# Designing a minibinder for a Myxococcales response regulator

Target, a response regulator transcription factor or one domain of it: MQKHSLPDPLLELQSDVRTLVVGDDPLVRQGFVARLGDAASGQASAHEDIPEALEDTEANVVLWDLGPRAASPTAGTLDFAVPLVALVAHGSSAQDLLAAGALGVLRRDVSTERLLRALGTVLHGLAVIDPVLLDERNPTTAVPPARLTPEMDVEPLTARETEVLELVASGLSNKQIADELGISAHTVKFHVNAILGKLDVHSRTEAVVKAMQLGVVLV

Starting binder, 94 residues: SRSASGIRVYVKGDFLVIELNGPDGSIAIALRLSDIDPALERIRDALRLFVSEYLGARVSVHIRRDPDGNLELLIIIRDDDDDDALIVYARVPR

Modelled complex:
């Protein structure tokens, strides 16, 4: 018998987590069970025990402590019936674990709050990672400039209008833009209206979307 | 006025990464590029819930393929009075 909860959708992200805690060190494993409290629903000591343990519990997520040494599991070996969050040593590769099928990759020293948030998030099908486990030297949205659609006709924005549009796209209010640029909020509103006219749109949100489609605004 | 919390969107290997930086540290959502098309609506809804809960704000998420095959992601974060919005946009070529 299954029931869907109907509470506030924002609260649902953190509810109904039932975790199978996996790891070969029983003291460490029991520590994670204690930290998870009601969110823990079972334990297993080894990777190969996970399918049977999932049948024996009502776990909807696996938390697997891979131990204190860097690990590089084989591709596809983490594809279970439920999402898996891997706890790894510093120096492990999130890319390898995500390729192996993990939906979460966190360091073993993760706080209980962040761990519970990650467990809830992977239940919704998102992969969650500690970004320190990615190679950050060249994270890149380095995409060749998007090809502008030639049929979109755009009057050139002035340098000031571009500057204002970038700040609008960053989420600043007219007052915040005025403070940033050292001008009045009325002057900012004048620039925003000019931008709307040049992009042939009717709102700030439309202006940002159109500018992004044309490659005018960097985020 | 918003805090220094930020959102960064980038590609790393086969993944589109949405990194959220806040007072409790950083966390990232990673979406395998090959998995996005069959699950667009589910990803949109899950990402909206996650970002909204993390920021405590009203959030809209738009994700689509344009006719040239580029993946477009747009996250709109609105304050309570709806006069202004924070816009995060990413375009990832095929």

The site spans target helices, loops and a short strand at Ala127 to Ile129. All structures and outcomes here come from a prediction model, and real binding may differ. The starting binder, which the model cannot place reliably, is the first working design.

## Trial 1

Q: What do F50L in helix 3 and Y89W and R91A in strand 6 do?

A: The variant is predicted to bind worse and is dropped. Neither version docks convincingly, so contacts offer no explanation.

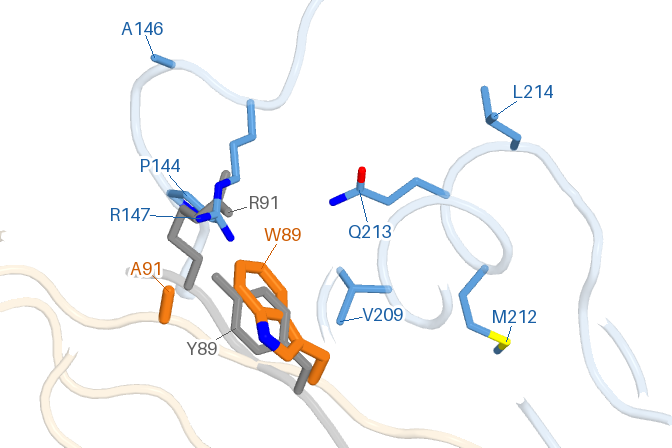
Y89W and R91A near target Ala146, Arg147 and Met212, with old side chains gray, new ones orange and target residues blue. The close-ups each come from a single predicted structure, whose polar contacts are dashed; the text follows the consensus of the predictions, so the two can differ.

## Trial 2

Q: What about R91I alone?

A: Predicted binding is worse. Trading a charge for a branched hydrophobe leaves the placement uncertain, and Arg91 stays.

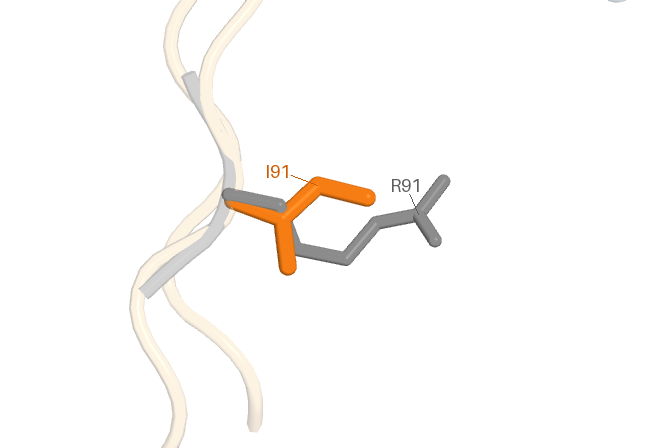
R91I, with the old binder overlaid on the new pose and no target residue close enough to draw.

## Trial 3

Q: How do E19D in strand 2 and R42S and E53R in helix 3 fare?

A: They are predicted to bind worse together and are discarded. Two shorter side chains and a charge reversal yield no dependable pose.

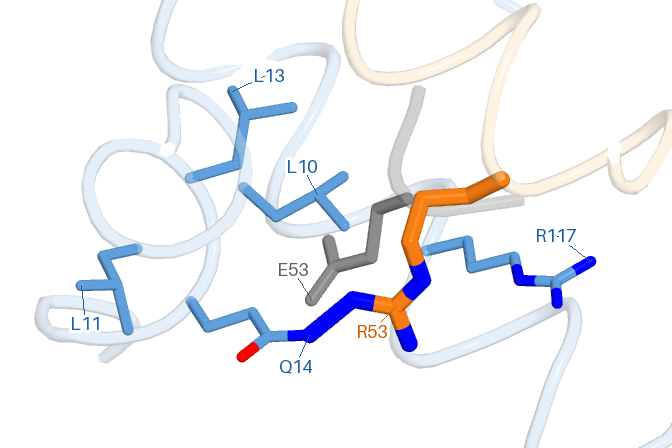
E53R near target Leu10, Gln14 and Arg117.

## Trial 4

Q: What if R91I comes with R42K and L49V in helix 3?

A: This combination is also predicted to bind worse, with no settled interface to show why. It is dropped.

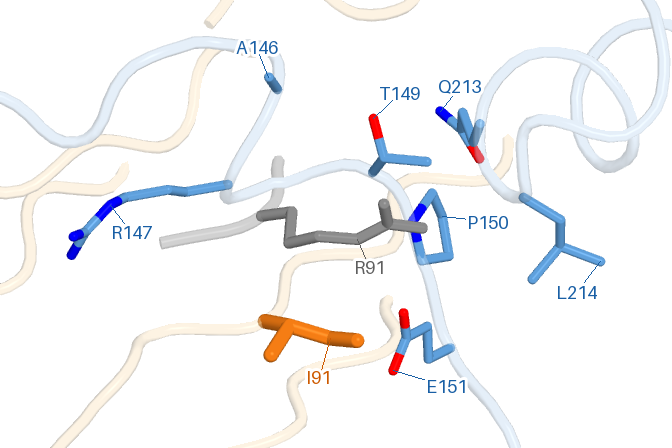
R91I near target Arg147, Pro150 and Leu214.

## Trial 5

Q: What does A28E in strand 3 do?

A: The added acid is predicted to make binding worse. Docking remains uncertain, and Ala28 stays.

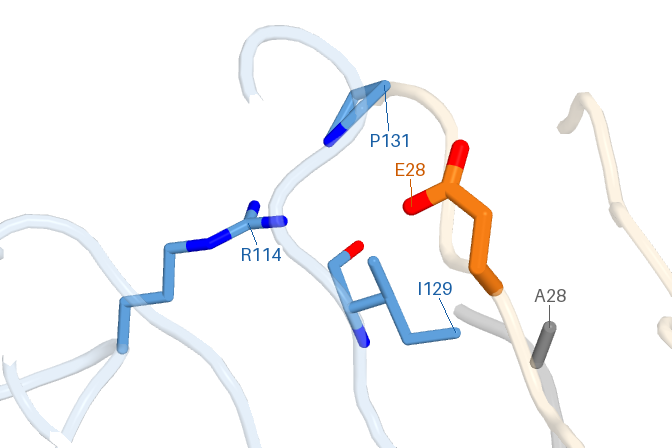
A28E near target Arg114, Ile129 and Pro131.

## Trial 6

Q: What follows from A30G in strand 3 and Y89L in strand 6?

A: The pair is predicted to bind better and enters the working design. A credible pose appears, with binder Gly30 hydrogen bonding backbone to backbone with target Ala127. Leu89 has no consistent contact. Losing a methyl may let the strands approach, though neither mutation is tested alone.

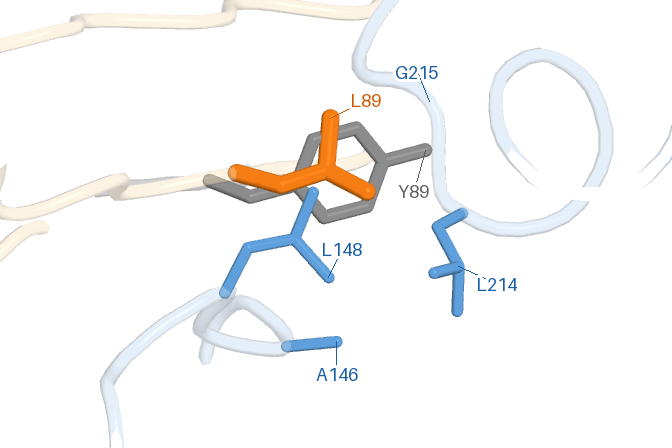
Y89L near target Ala146, Leu148 and Leu214, with the old binder overlaid on the new pose.

## Trial 7

Q: How does I27F in strand 3 compare?

A: It is predicted to bind much worse, so Ile27 stays. The isoleucine rests against target Arg114 and Val128, while phenylalanine leaves no reliable pose. The ring is probably too bulky there.

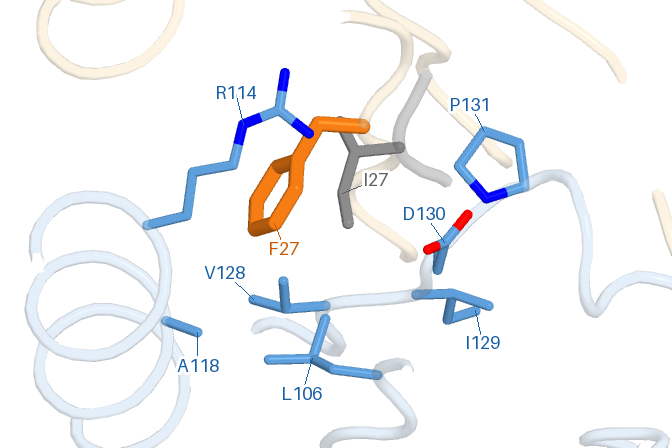
I27F near target Arg114, Ala118 and Val128.

## Trial 8

Q: What about S26P and G30A, both in strand 3?

A: Binding is predicted to be worse, and both are dropped. Binder Ser26 touches target Pro131 and hydrogen bonds through its backbone to Arg114, while Gly30 pairs with target Ala127. The variant loses this defined pose, and either mutation could be responsible.

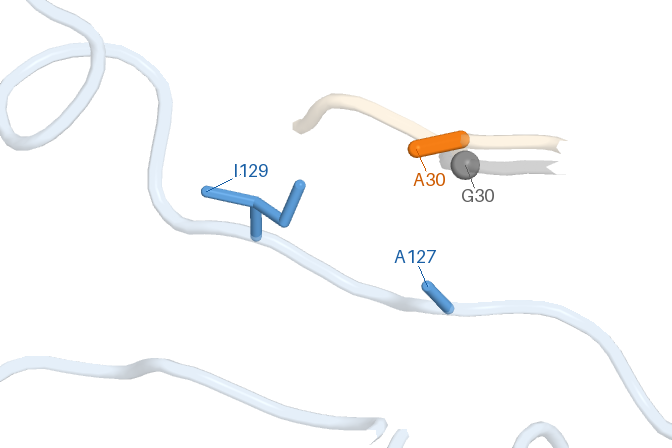
G30A near target Ala127 and Ile129.

## Trial 9

Q: What does F50H do in helix 3?

A: Histidine is predicted to bind better and is kept. Phe50 lies against target Arg117 and Thr121. His50 hydrogen bonds to target Thr121 and His124 and nestles against both and Leu126, suggesting that a polar ring suits this partly polar patch. As the pose shifts, binder Ile29 leaves target Val128 and binder Arg42 leaves His124.

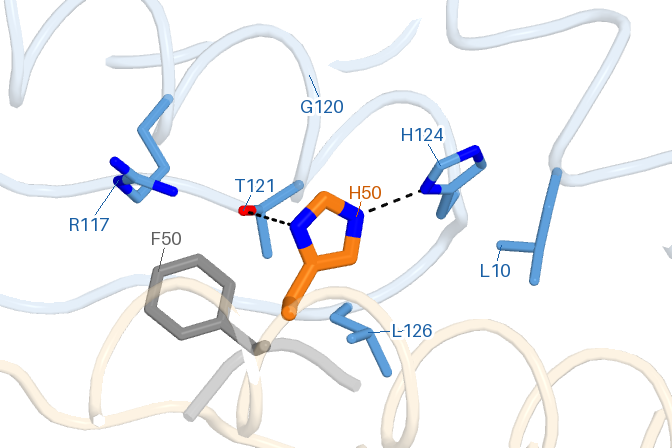
F50H near target Thr121, His124 and Leu126.

## Trial 10

Q: How do Y10F in strand 1, D84E in a loop and I87Y in strand 6 fare?

A: The trio is predicted to bind better and is carried forward. Tyr10 only grazes the target, whereas Phe10 meets target Pro139. Positions 84 and 87 previously lack stable contacts. Now Glu84 forms a salt bridge with target Arg147, and Tyr87 pairs with the backbone of target Ala146 while touching it, Leu148 and Val209. The pose moves too, so credit cannot be divided.

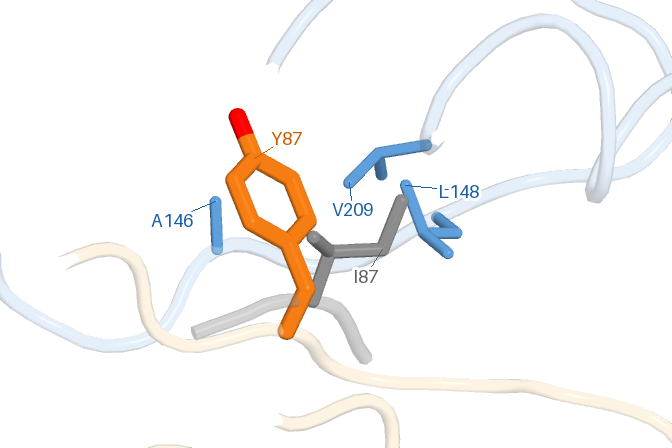
I87Y near target Ala146, Leu148 and Val209, with the old binder overlaid on the new pose.

## Trial 11

Q: What happens with K12Y in strand 1?

A: Predicted binding is better, and Tyr12 joins the working design. Lys12 touches target Gln95 and Arg137. Tyrosine covers target Gln95, Leu98 and Leu134 and hydrogen bonds to the Gln95 backbone. Its ring probably suits the leucines better than a charge does. In the adjusted pose, binder Phe10 and Phe15 reach target Leu134 and Leu103, respectively.

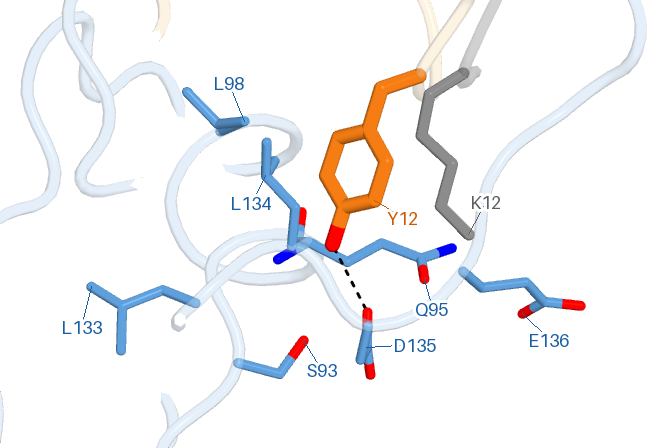
K12Y near target Gln95, Leu98 and Leu134.

## Trial 12

Q: What about L74V in strand 5 and P93V near the C-terminus?

A: The variant is predicted to bind worse and is set aside. Binder Leu74 reaches target Met212, but the shorter valine only brushes Val209 in a shifted pose. Position 93 has no lasting contact either way, so lost reach at 74 is a plausible cause.

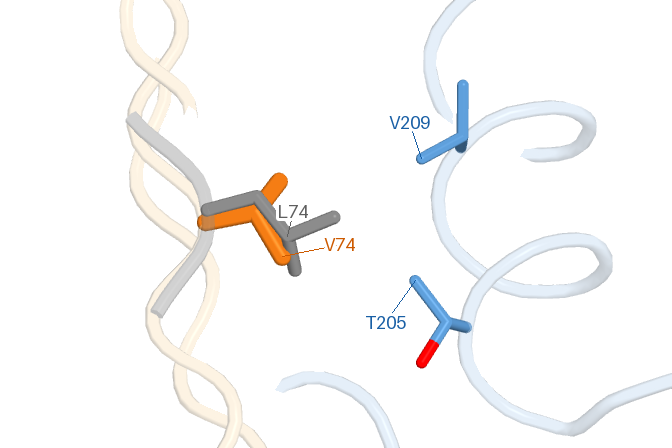
L74V near target Thr205 and Val209, with the old binder overlaid on the new pose.

## Trial 13

Q: What do S3A in helix 1 and S26P in strand 3 do?

A: Together they are predicted to bind better, and both stay. Position 3 remains without steady contact, and Pro26 keeps serine's contacts with target Arg114 and Pro131. The pose shifts, adding a hydrogen bond from binder Tyr54 to target Thr121. Proline may stiffen the backbone helpfully. Its acceptance here points toward G30A as the problem in trial 8.

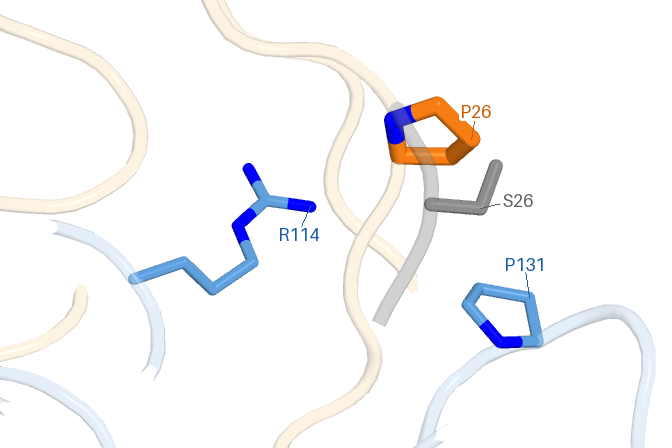
S26P near target Arg114 and Pro131.

## Trial 14

Q: How do Y54M in helix 3, R78E in strand 5 and A90L in strand 6 compare?

A: They are predicted to bind much worse and are discarded. Binder Tyr54 leans on target Arg117 and hydrogen bonds to Thr121 and the Ala118 backbone, whereas methionine merely skims Thr121. Glu78 loses arginine's contact with target Ala159, and Leu90 loses alanine's faint contacts. The missing tyrosine bonds may matter most, but are not isolated.

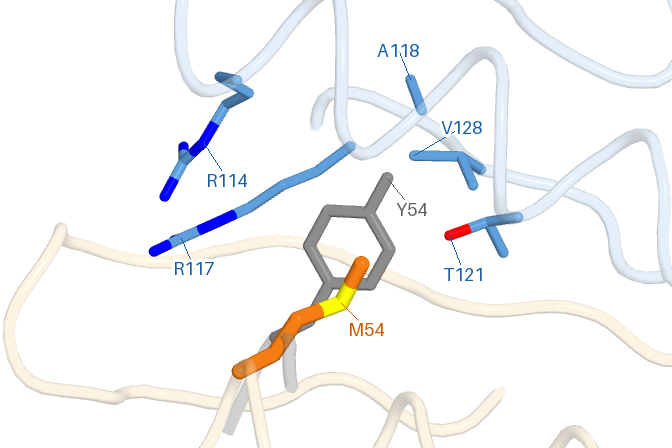
Y54M near target Arg117, Ala118 and Thr121.

## Trial 15

Q: What does F15Y in strand 2 change?

A: Predicted binding is about the same, so Phe15 stays. Both rings sit against target Leu98, Leu103 and Ala127, and the hydroxyl finds no hydrogen bond to the target.

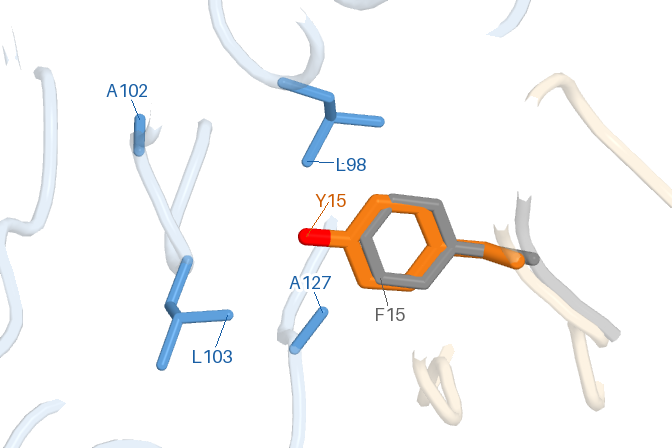
F15Y near target Leu98, Leu103 and Ala127.

## Trial 16

Q: What about P26A in strand 3 with L47I in helix 3?

A: This pair is predicted to bind worse and is dropped. Ala26 retains proline's contacts, but Ile47 scarcely reaches target Leu126, which Leu47 presses against. The pose shifts, breaking the bond from binder Tyr54 to target Thr121. Poorer fit at 47 or flexibility at 26 could contribute.

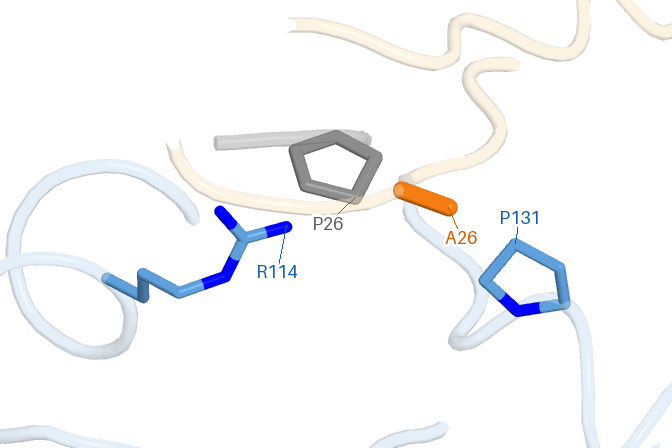
P26A near target Arg114 and Pro131.

## Trial 17

Q: What follows from F15G in strand 2 and H50F in helix 3?

A: Binding is predicted to be much worse, and neither is kept. Glycine removes the ring covering target Leu98 and Leu103, and phenylalanine cannot make histidine's hydrogen bonds. No trustworthy pose remains. Since an earlier design docks with Phe50, Gly15 probably contributes.

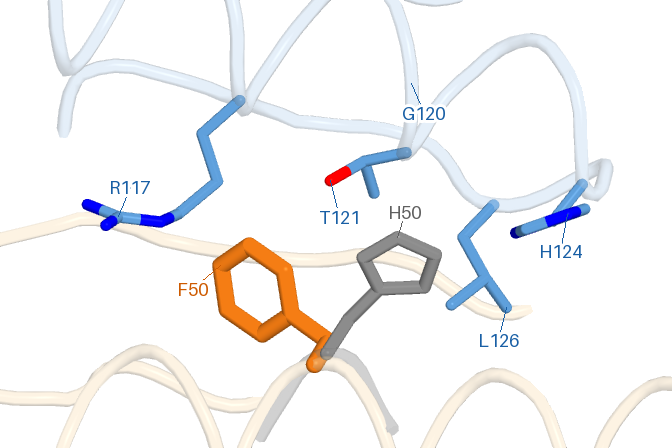
H50F near target Thr121, His124 and Leu126, with the variant overlaid on the earlier pose.

## Trial 18

Q: What does D24E do in the loop before strand 3?

A: The variant is predicted to bind about as well, and Asp24 stays. Both acids form a salt bridge with target Arg117 and sit near the like-charged Glu113. Glutamate adds a bridge to target Arg114, with no evident benefit.

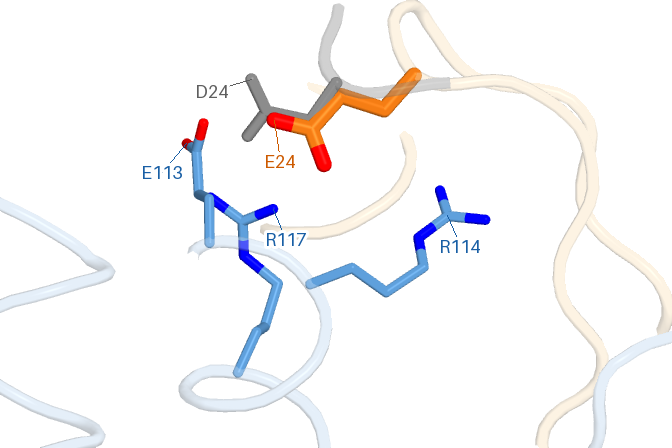
D24E near target Glu113, Arg114 and Arg117.

## The final design

The best design comes from trial 13 and carries S3A, Y10F, K12Y, S26P, A30G, F50H, D84E, I87Y and Y89L. It is predicted to bind much better than the start, with a confidently modelled interface.

Final binder: SRAASGIRVFVYGDFLVIELNGPDGPIAIGLRLSDIDPALERIRDALRLHVSEYLGARVSVHIRRDPDGNLELLIIIRDDDDDEALYVLARVPR

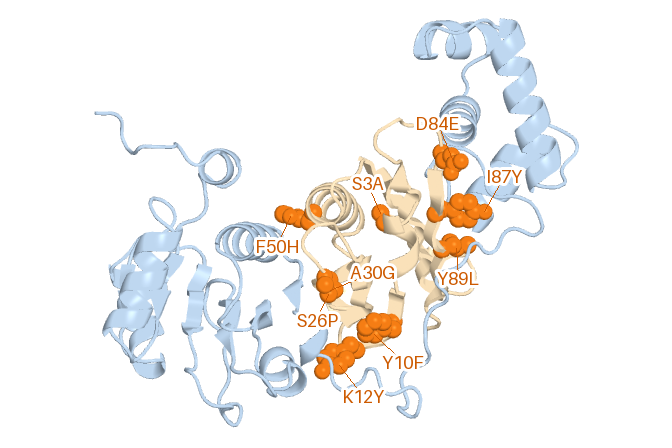
The final complex, with the target pale blue, the binder pale orange and side chains that differ from the start as orange spheres.

## What this target wants

The predictions favor a binder strand paired closely with the target's, joining binder Ala28 to target Ile129 and Gly30 to Ala127. Glycine at 30, isoleucine at 27 and proline at 26 suit this strand.

They favor aromatics over target Leu98, Leu103 and Leu134: Phe10, Tyr12, and phenylalanine or tyrosine at 15. Near target Thr121 and His124, they favor hydrogen bonding rings, binder His50 and Tyr54, with Leu47 against target Leu126. Acids at binder 24 and 53 complement target Arg117. At the periphery, binder Leu74 ends up against target Gly215 and Val216, and Tyr87 against Met152 and Pro156.

The clearest thing to avoid is a bulky ring at 27. The predictions also disfavor alanine at 30, glycine at 15, methionine at 54, isoleucine at 47 and valine at 74, though each of these is seen only in combination with other changes.